User: The target is a cupin type-2 domain-containing protein from Bacteroidota.

Target sequence: MKIIAIDKVDKKKVEMEGAHGAWKQLPLGSSDGAPVYSFRVFTVEQGGNTPFHSHPYEHMNFIIEGQGVIVDETGDERSVKAGDFVLVNPGEKHQYKNISTDKVFRMICGVPKEFE

Starting nanobody: QVQLQESGGGLVQAGGSLRLSCAASGRTSSIRAAGWFRQAPGKEREFVAAIILSTGSAKYVDSVKGRFTISRDNSKNTVYLEMNSLKPEDTAVYYCGADAPLTGDPLSDFYDMYWGQGTQVTVSS

Here is the predicted structure of the unmutated complex.
């Protein structure tokens, strides 16, 4: 059994073209012996964003703090906020943007462990 | 960079079978997973099947389970889609997609998909 507070997990900047002020933590995953799933936490600074990308696996997000938008392949922006769940299906192009000026935008991201 | 080339599409009667191939070239050792997606006229592209190249673990959209099988041959850098019991609603352009790191370092990069040009599958009633 593993219990870890998010403030004890190492935070790494997302180093990728198109990402601004995005940070990744891996609180639970393969290194802990998780057999199927990994949980990642993404933090997006004020005015920041994740890369605009897709992948051949799904991920599920739960917004734990703040608010923002998710951008789809057509460029449509849909609002998301703390308490919302998001499913991104395999192949769906997506980007999260923090539209807030005073709060971070933070989410849990559940993925198959092979894609952590 | 990764390049993908689909082949094996065509016209087939309902109930028939086709085998699609997706040959990868370029930096193929960095690909974690590959899959098949399809787009019918006037519709959004939808997921069909994907496979994890290291383990062979596969997943499918419910509408094709039991009829389609995805497989890979890592020695040929090729992914296949065996399509059986084809229905008119399977008519679409089929795209191969594969994820790879954008800068070539799988430990430090974000991944994105590379796409083929597509191959037409037409199922007549």
């Amino acid at each position: 059994m593993k219990i870890i507070a998010i403030d004890k997990v190492d935070k790494k900047k997302v180093e990728m073209e198109g990402a601004h002020g995005a940070w990744k933590q891996l609180p639970l995953g393969s290194s802990d012996g998780a057999p199927v799933y990994s949980f990642r936490v993404f933090t997006v600074e004020q005015g920041g964003n994740t890369p605009f990308h897709s992948h051949p696996y799904e991920h599920m997000n739960f917004i734990i703090e703040g608010q923002g938008v998710i951008v789809d392949e057509t460029g449509d922006e849909r609002s998301v906020k703390a308490g919302d769940f998001v499913l991104v299906n395999p192949g769906e192009k997506h980007q999260y943007k923090n539209i807030s000026t005073d709060k971070v935008f933070r989410m849990i991201c559940g993925v198959p462990k092979e894609f952590e | 960079q990764v390049q993908l080339q689909e082949s094996g599409g065509g016209l087939v009667q309902a109930g028939g079978s086709l085998r699609l191939s997706c040959a990868a070239s370029g930096r193929t050792s960095s690909i974690r997973a590959a899959g098949w997606f399809r787009q019918a006229p006037g519709k959004e592209r939808e997921f069909v099947a994907a496979i994890i190249l290291s383990t062979g673990s596969a997943k499918y959209v419910d509408s094709v389970k039991g009829r389609f099988t995805i497989s890979r041959d890592n020695s040929k850098n090729t992914v296949y889609l065996e399509m059986n019991s084809l229905k008119p609603e399977d008519t679409a352009v089929y795209y191969c997609g594969a994820d790879a790191p954008l800068t070539g370092d799988p430990l430090s990069d974000f991944y994105d998909m590379y796409w083929g040009q597509g191959t037409q599958v037409t199922v007549s009633s």

Advisor: Every structure and outcome here is a computed prediction, not a laboratory measurement.

User: Does A33M/D99G/S108T/F110P leave binding unchanged?

Advisor: No, predicted binding drops sharply. The binder starts with Phe110 against target Val14, Met16 and Pro51, Ala33 against target Phe115, Asp99 against target Pro56, and Ser108 grazing target Glu15. The variant has no reliable placement. Losing the aromatic ring is a plausible cause, though this round cannot separate the mutations.

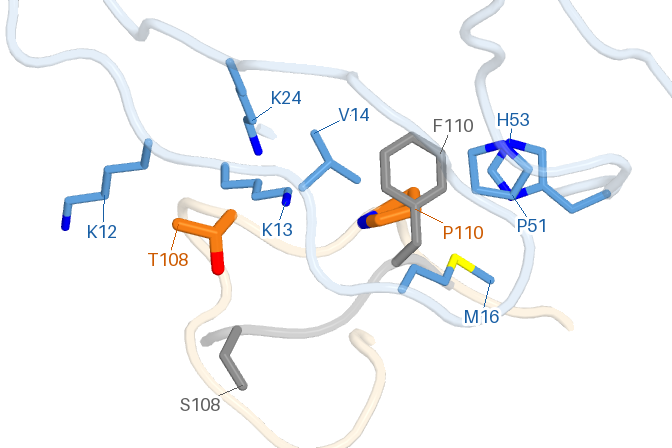
F110P/S108T near target Val14, Met16 and Pro51, with old side chains gray, new ones orange and target residues blue. Throughout, dashed lines are the polar contacts of just the one model drawn; the text counts only contacts that most of the models share.

User: Is binding worse or better with I52L?

Advisor: Neither; predicted binding is about the same. In CDR2, both isomers rest on target Glu114 and Phe115. The starting design remains the template, meaning the best design so far.

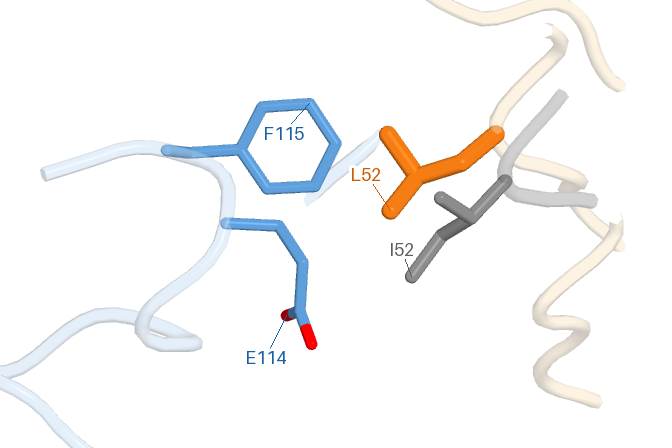
I52L beside target Glu114 and Phe115.

User: Would R32H/I52W/F110N/M113Q bind more weakly than the template, or more strongly?

Advisor: Much more weakly, the prediction says, with no dependable binding arrangement. In the template, Arg32 and Ile52 meet target Phe115, while Met113 lies along target Ser54, His55 and Pro56. Making binder Phe110 and Met113 polar may sacrifice hydrophobic packing.

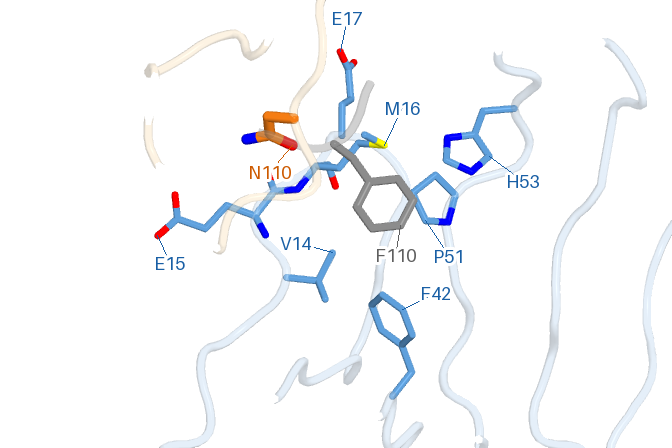
F110N near target Val14, Met16 and Pro51.

User: Does R32I leave binding unchanged?

Advisor: No, predicted binding goes down. Arg32 in CDR1 leans on target Phe115, and with isoleucine the binder's placement becomes uncertain. A short, branched side chain may cover that ring less well.

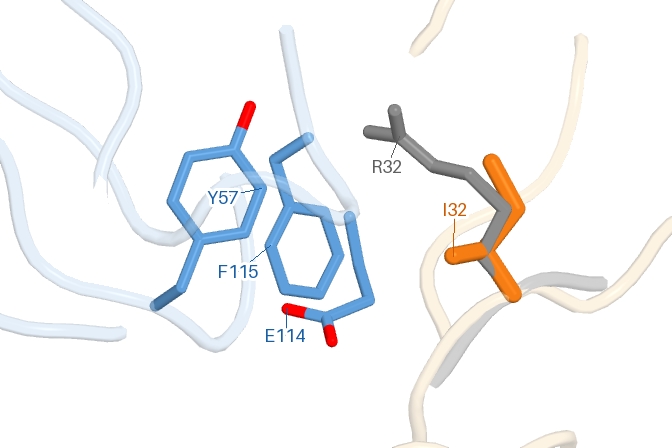
R32I near target Tyr57, Glu114 and Phe115.

User: Is binding worse or better with R32N/S108N/D112A/M113I?

Advisor: Far worse in the prediction, which finds no convincing complex. Binder Asp112 normally sits against target His53 and hydrogen-bonds to the backbone and side chain of target Ser54. Alanine's side chain cannot make those bonds, but the other mutations may contribute.

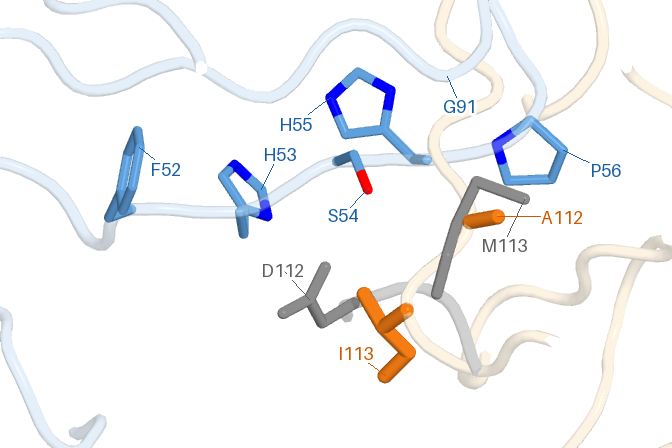
M113I/D112A laid onto the template's pose, near target His53, Ser54 and Pro56.

User: Would D112P bind more weakly than the template, or more strongly?

Advisor: Much weaker binding is expected, and the binder cannot be placed reliably. Proline removes the carboxylate that bonds to target Ser54 and constrains the CDR3 backbone; either could explain the loss.

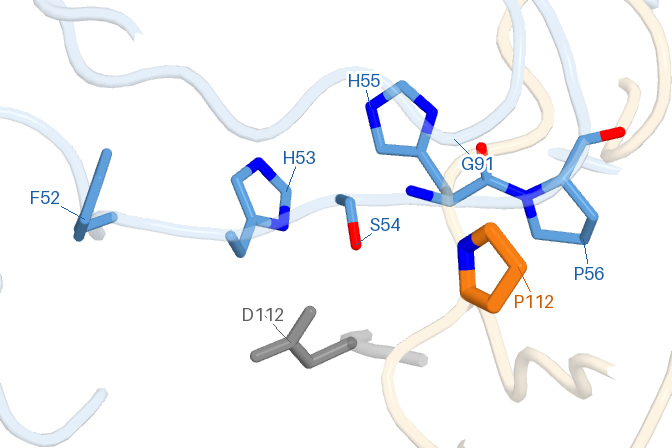
D112P laid onto the template's pose, near target His53 and Ser54.

User: Does L102H leave binding unchanged?

Advisor: Yes, predicted binding is essentially unchanged, so the template stays. Histidine meets target Met16 as leucine does, suggesting that this CDR3 position tolerates some polarity.

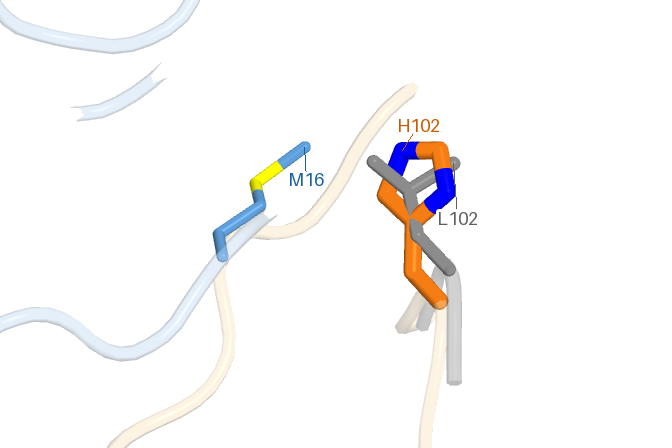
L102H beside target Met16.

User: Is binding worse or better with K59R?

Advisor: Neither, as modelled. Arginine preserves CDR2's salt bridge to target Glu58 and also reaches target Pro112. The shared positive charge may be what counts, and the template keeps lysine.

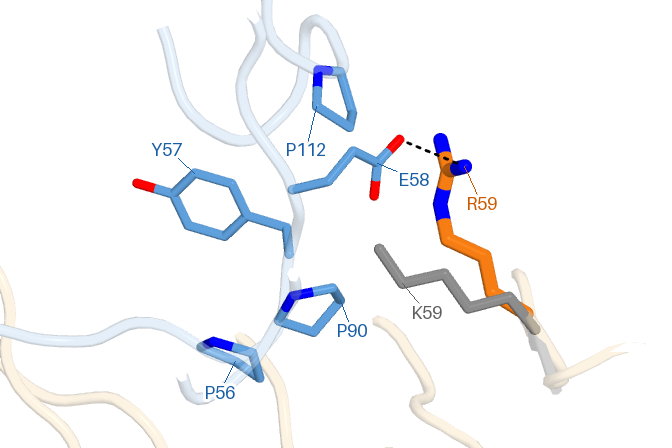
K59R near target Glu58 and Pro112.

User: Would A50T/I52L/L102P/L107W bind more weakly than the template, or more strongly?

Advisor: More strongly, by prediction, and it becomes the template. Binder Trp107 lies against target Lys12 and Lys24, where leucine had no lasting contact, and binder Thr50 presses on target Pro56, which alanine only grazed. Binder Pro102 gives up target Met16, and binder Leu52 retains only target Glu114.

Elsewhere, binder Asp109 gains a salt bridge to target Arg40, while binder Tyr111 and Trp115 reach target Met16 and Gly91, respectively. Tryptophan's broad ring plausibly suits the lysines' hydrocarbon stems, but no single mutation can take the credit.

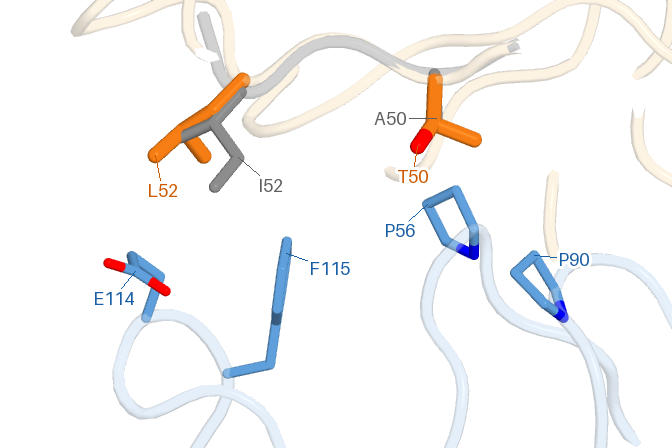
I52L/A50T near target Pro56, Glu114 and Phe115.

User: Does T50F/S108Y/D112L/M113K leave binding unchanged?

Advisor: No, computed binding falls steeply, with no trustworthy pose. The template's Asp112 now also forms a salt bridge with target Lys93; leucine can supply neither that nor the bonds to target Ser54. Binder Phe50 might also crowd target Pro56, while binder Lys113 puts charge into a packing site.

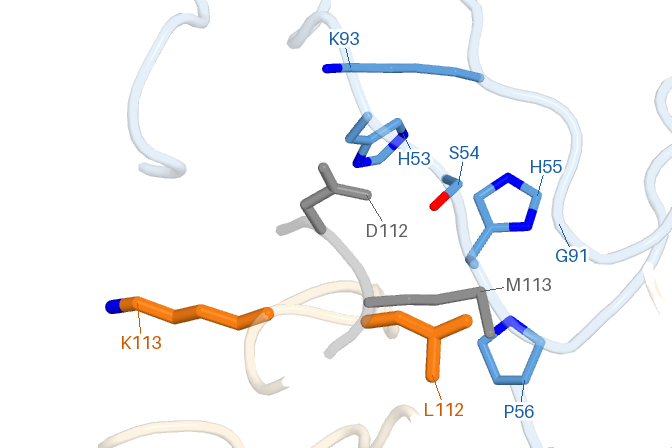
D112L/M113K near target Ser54, Pro56 and Lys93.

User: Is binding worse or better with R32S/L52S/D109V/D112L?

Advisor: Much worse, as predicted, and the complex is poorly defined. Binder Asp109 normally pairs with target Lys24 and Arg40, and binder Asp112 with target Lys93. Removing both charges may be costly, as may shrinking the side chains that meet target Glu114 and Phe115.

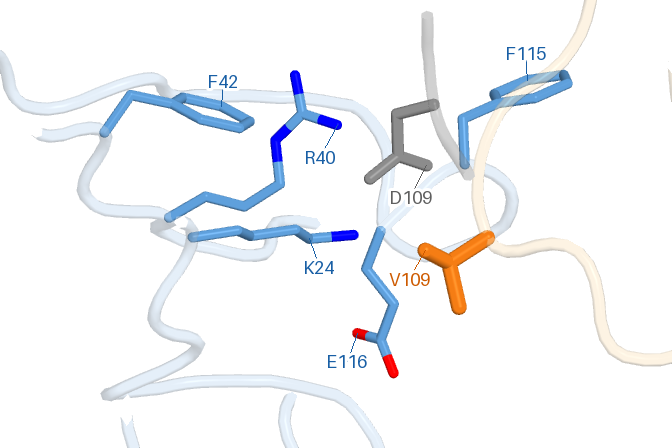
D109V laid onto the template's pose, near target Lys24 and Arg40.

User: Would P106Q bind more weakly than the template, or more strongly?

Advisor: Stronger binding is predicted, so the mutation joins the template. Proline has no consistent contact, and glutamine only brushes target Lys12. However, neighboring binder Trp107 now reaches target Met16, suggesting that releasing proline's constraint helps CDR3 settle.

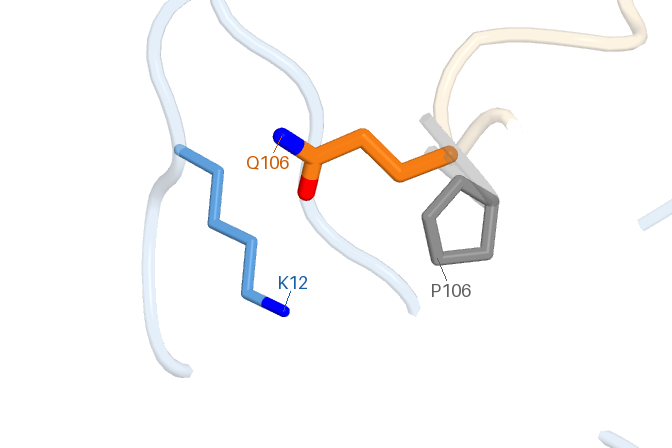
P106Q beside target Lys12.

User: Does R32Q leave binding unchanged?

Advisor: No, modelled binding goes down. Glutamine still meets target Phe115, and binder Tyr111 gains a backbone hydrogen bond to target His53, so the contacts do not explain the decline. As with R32I, arginine's length or charge may be missed.

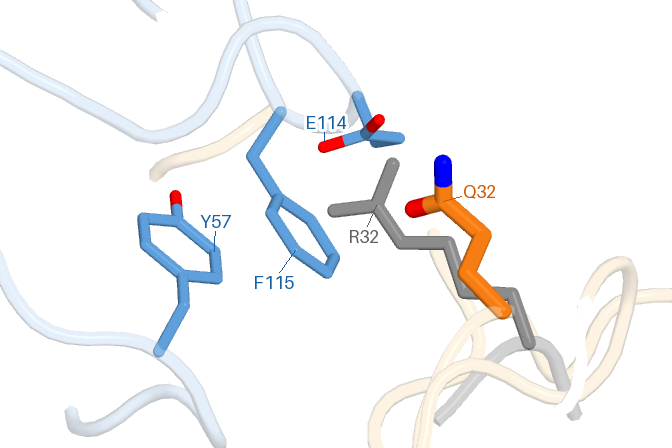
R32Q near target Tyr57, Glu114 and Phe115.

User: Is binding worse or better with L52Y/W107Y/F110Y/Y111Q?

Advisor: Far worse, according to the prediction. Binder Trp107 spans target Lys12 through Met16 plus Lys24, whereas tyrosine merely grazes Met16. Binder Tyr110 keeps target Met16 and Pro51 but loses target Val14, Phe42, Thr50 and His53. Binder Gln111 trades target Met16 for a backbone bond to target His53, while binder Tyr52 keeps leucine's partners. Reduced CDR3 packing seems the likeliest cause.

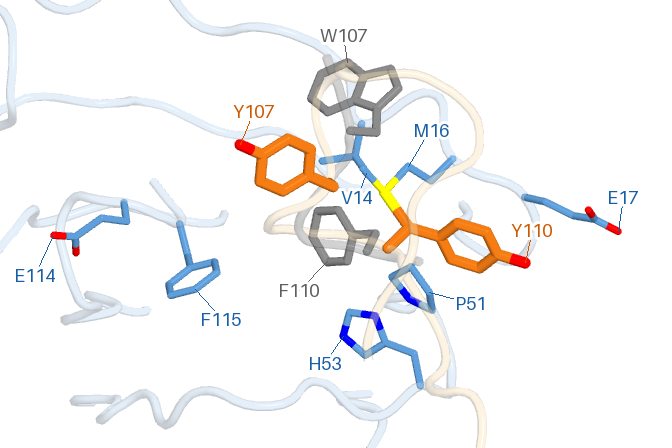
F110Y/W107Y near target Val14, Met16 and Pro51.

User: Would T50A/L53W/Q106T/W107R bind more weakly than the template, or more strongly?

Advisor: Far more weakly, as computed. Binder Thr106 and Arg107 make no stable contact, nor does position 53 before or after. Target Pro56 loses binder Ala33 and is only skimmed by binder Ala50. Replacing tryptophan with a positive charge near target lysines probably contributes.

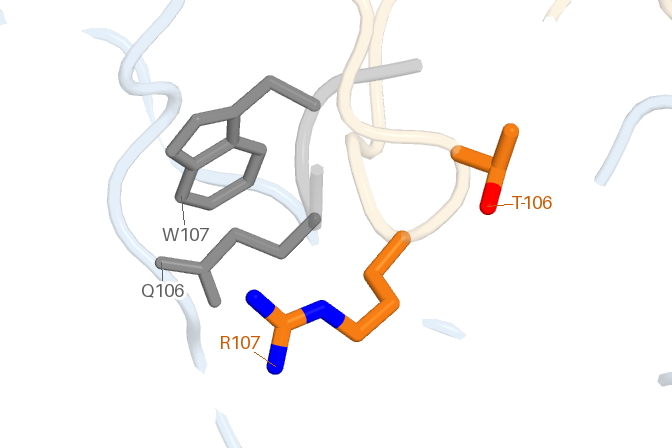
W107R/Q106T with the template laid onto the variant's pose and no target residues drawn.

User: Does R32V/A33S/T50V/L52Y leave binding unchanged?

Advisor: No, predicted binding drops greatly, leaving no credible pose. These CDR1 and CDR2 positions normally cover target Pro56, Glu114 and Phe115. Losing binder Arg32 is a reasonable suspect given the earlier rounds, although it is not isolated here.

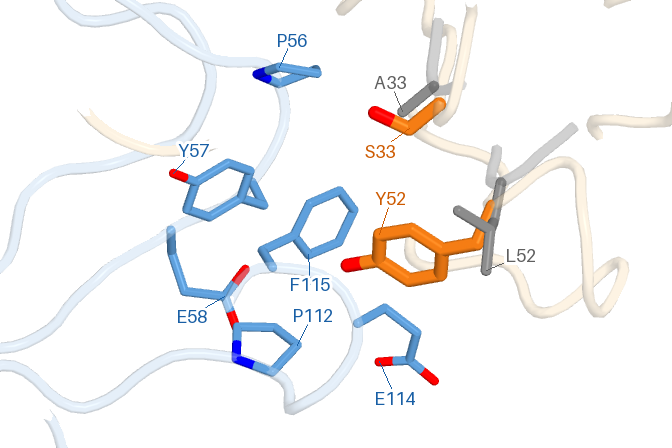
L52Y/A33S near target Pro56, Glu114 and Phe115.

User: Is binding worse or better with Y111F?

Advisor: Worse, in the prediction. Binder residue 111 exchanges its packing against target Met16 for a backbone hydrogen bond to target His53. Target Met16 gains binder Pro102 but loses binder Trp107, while binder Ala33 and Asp112 lose target Pro56 and Lys93, respectively. Tyrosine's hydroxyl may help position the loop.

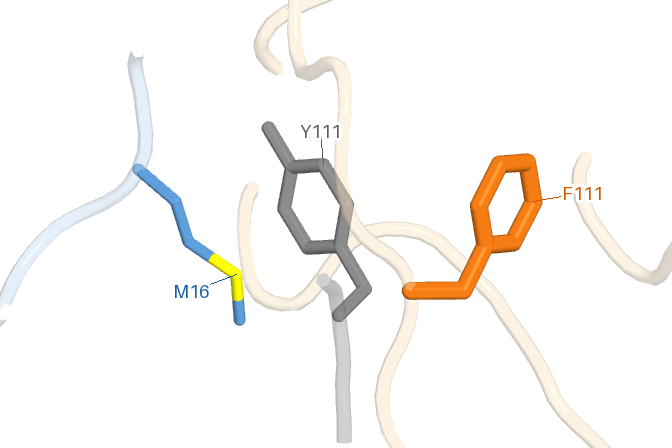
Y111F beside target Met16.

User: Which design is best overall, and what does this target want?

Advisor: The best carries A50T/I52L/L102P/P106Q/L107W. It is predicted to bind far better than the start, with moderate confidence in its interface.

Its sequence: QVQLQESGGGLVQAGGSLRLSCAASGRTSSIRAAGWFRQAPGKEREFVATILLSTGSAKYVDSVKGRFTISRDNSKNTVYLEMNSLKPEDTAVYYCGADAPPTGDQWSDFYDMYWGQGTQVTVSS

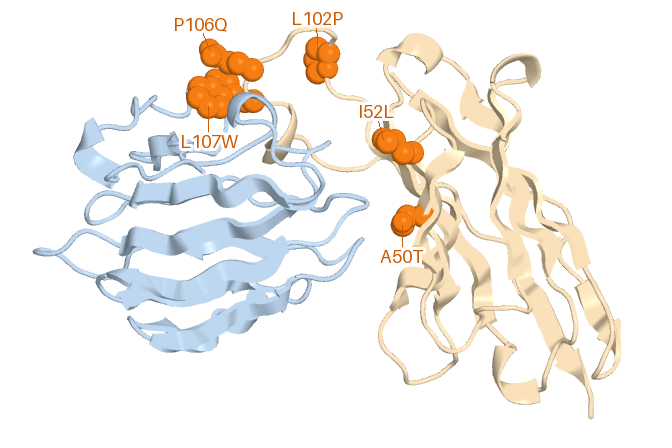
The final complex, with the target pale blue, the binder pale orange and side chains changed from the start as orange spheres.

The predictions favor a CDR3 with Trp107, Phe110 and Tyr111 gathered around target Met16, preceded by glutamine rather than proline at 106. They also favor acidic side chains: binder Asp109 facing target Lys24 and Arg40, and binder Asp112 facing target Ser54 and Lys93.

Around target Pro56, the favored binder has small Ala33 and Thr50 alongside Asp99 and hydrophobic Met113. Its Arg32 and aliphatic residue 52 cover target Phe115, a positive residue at 59 pairs with target Glu58, and framework Phe37, Phe47 and Trp115 cover target Pro90 and Gly91.

In the binder, the predictions argue against replacing Arg32, removing Tyr111's hydroxyl or putting proline at 112. Replacing Trp107, Asp109, Phe110 or Met113 also looks unfavorable, though that evidence comes only from combined mutations.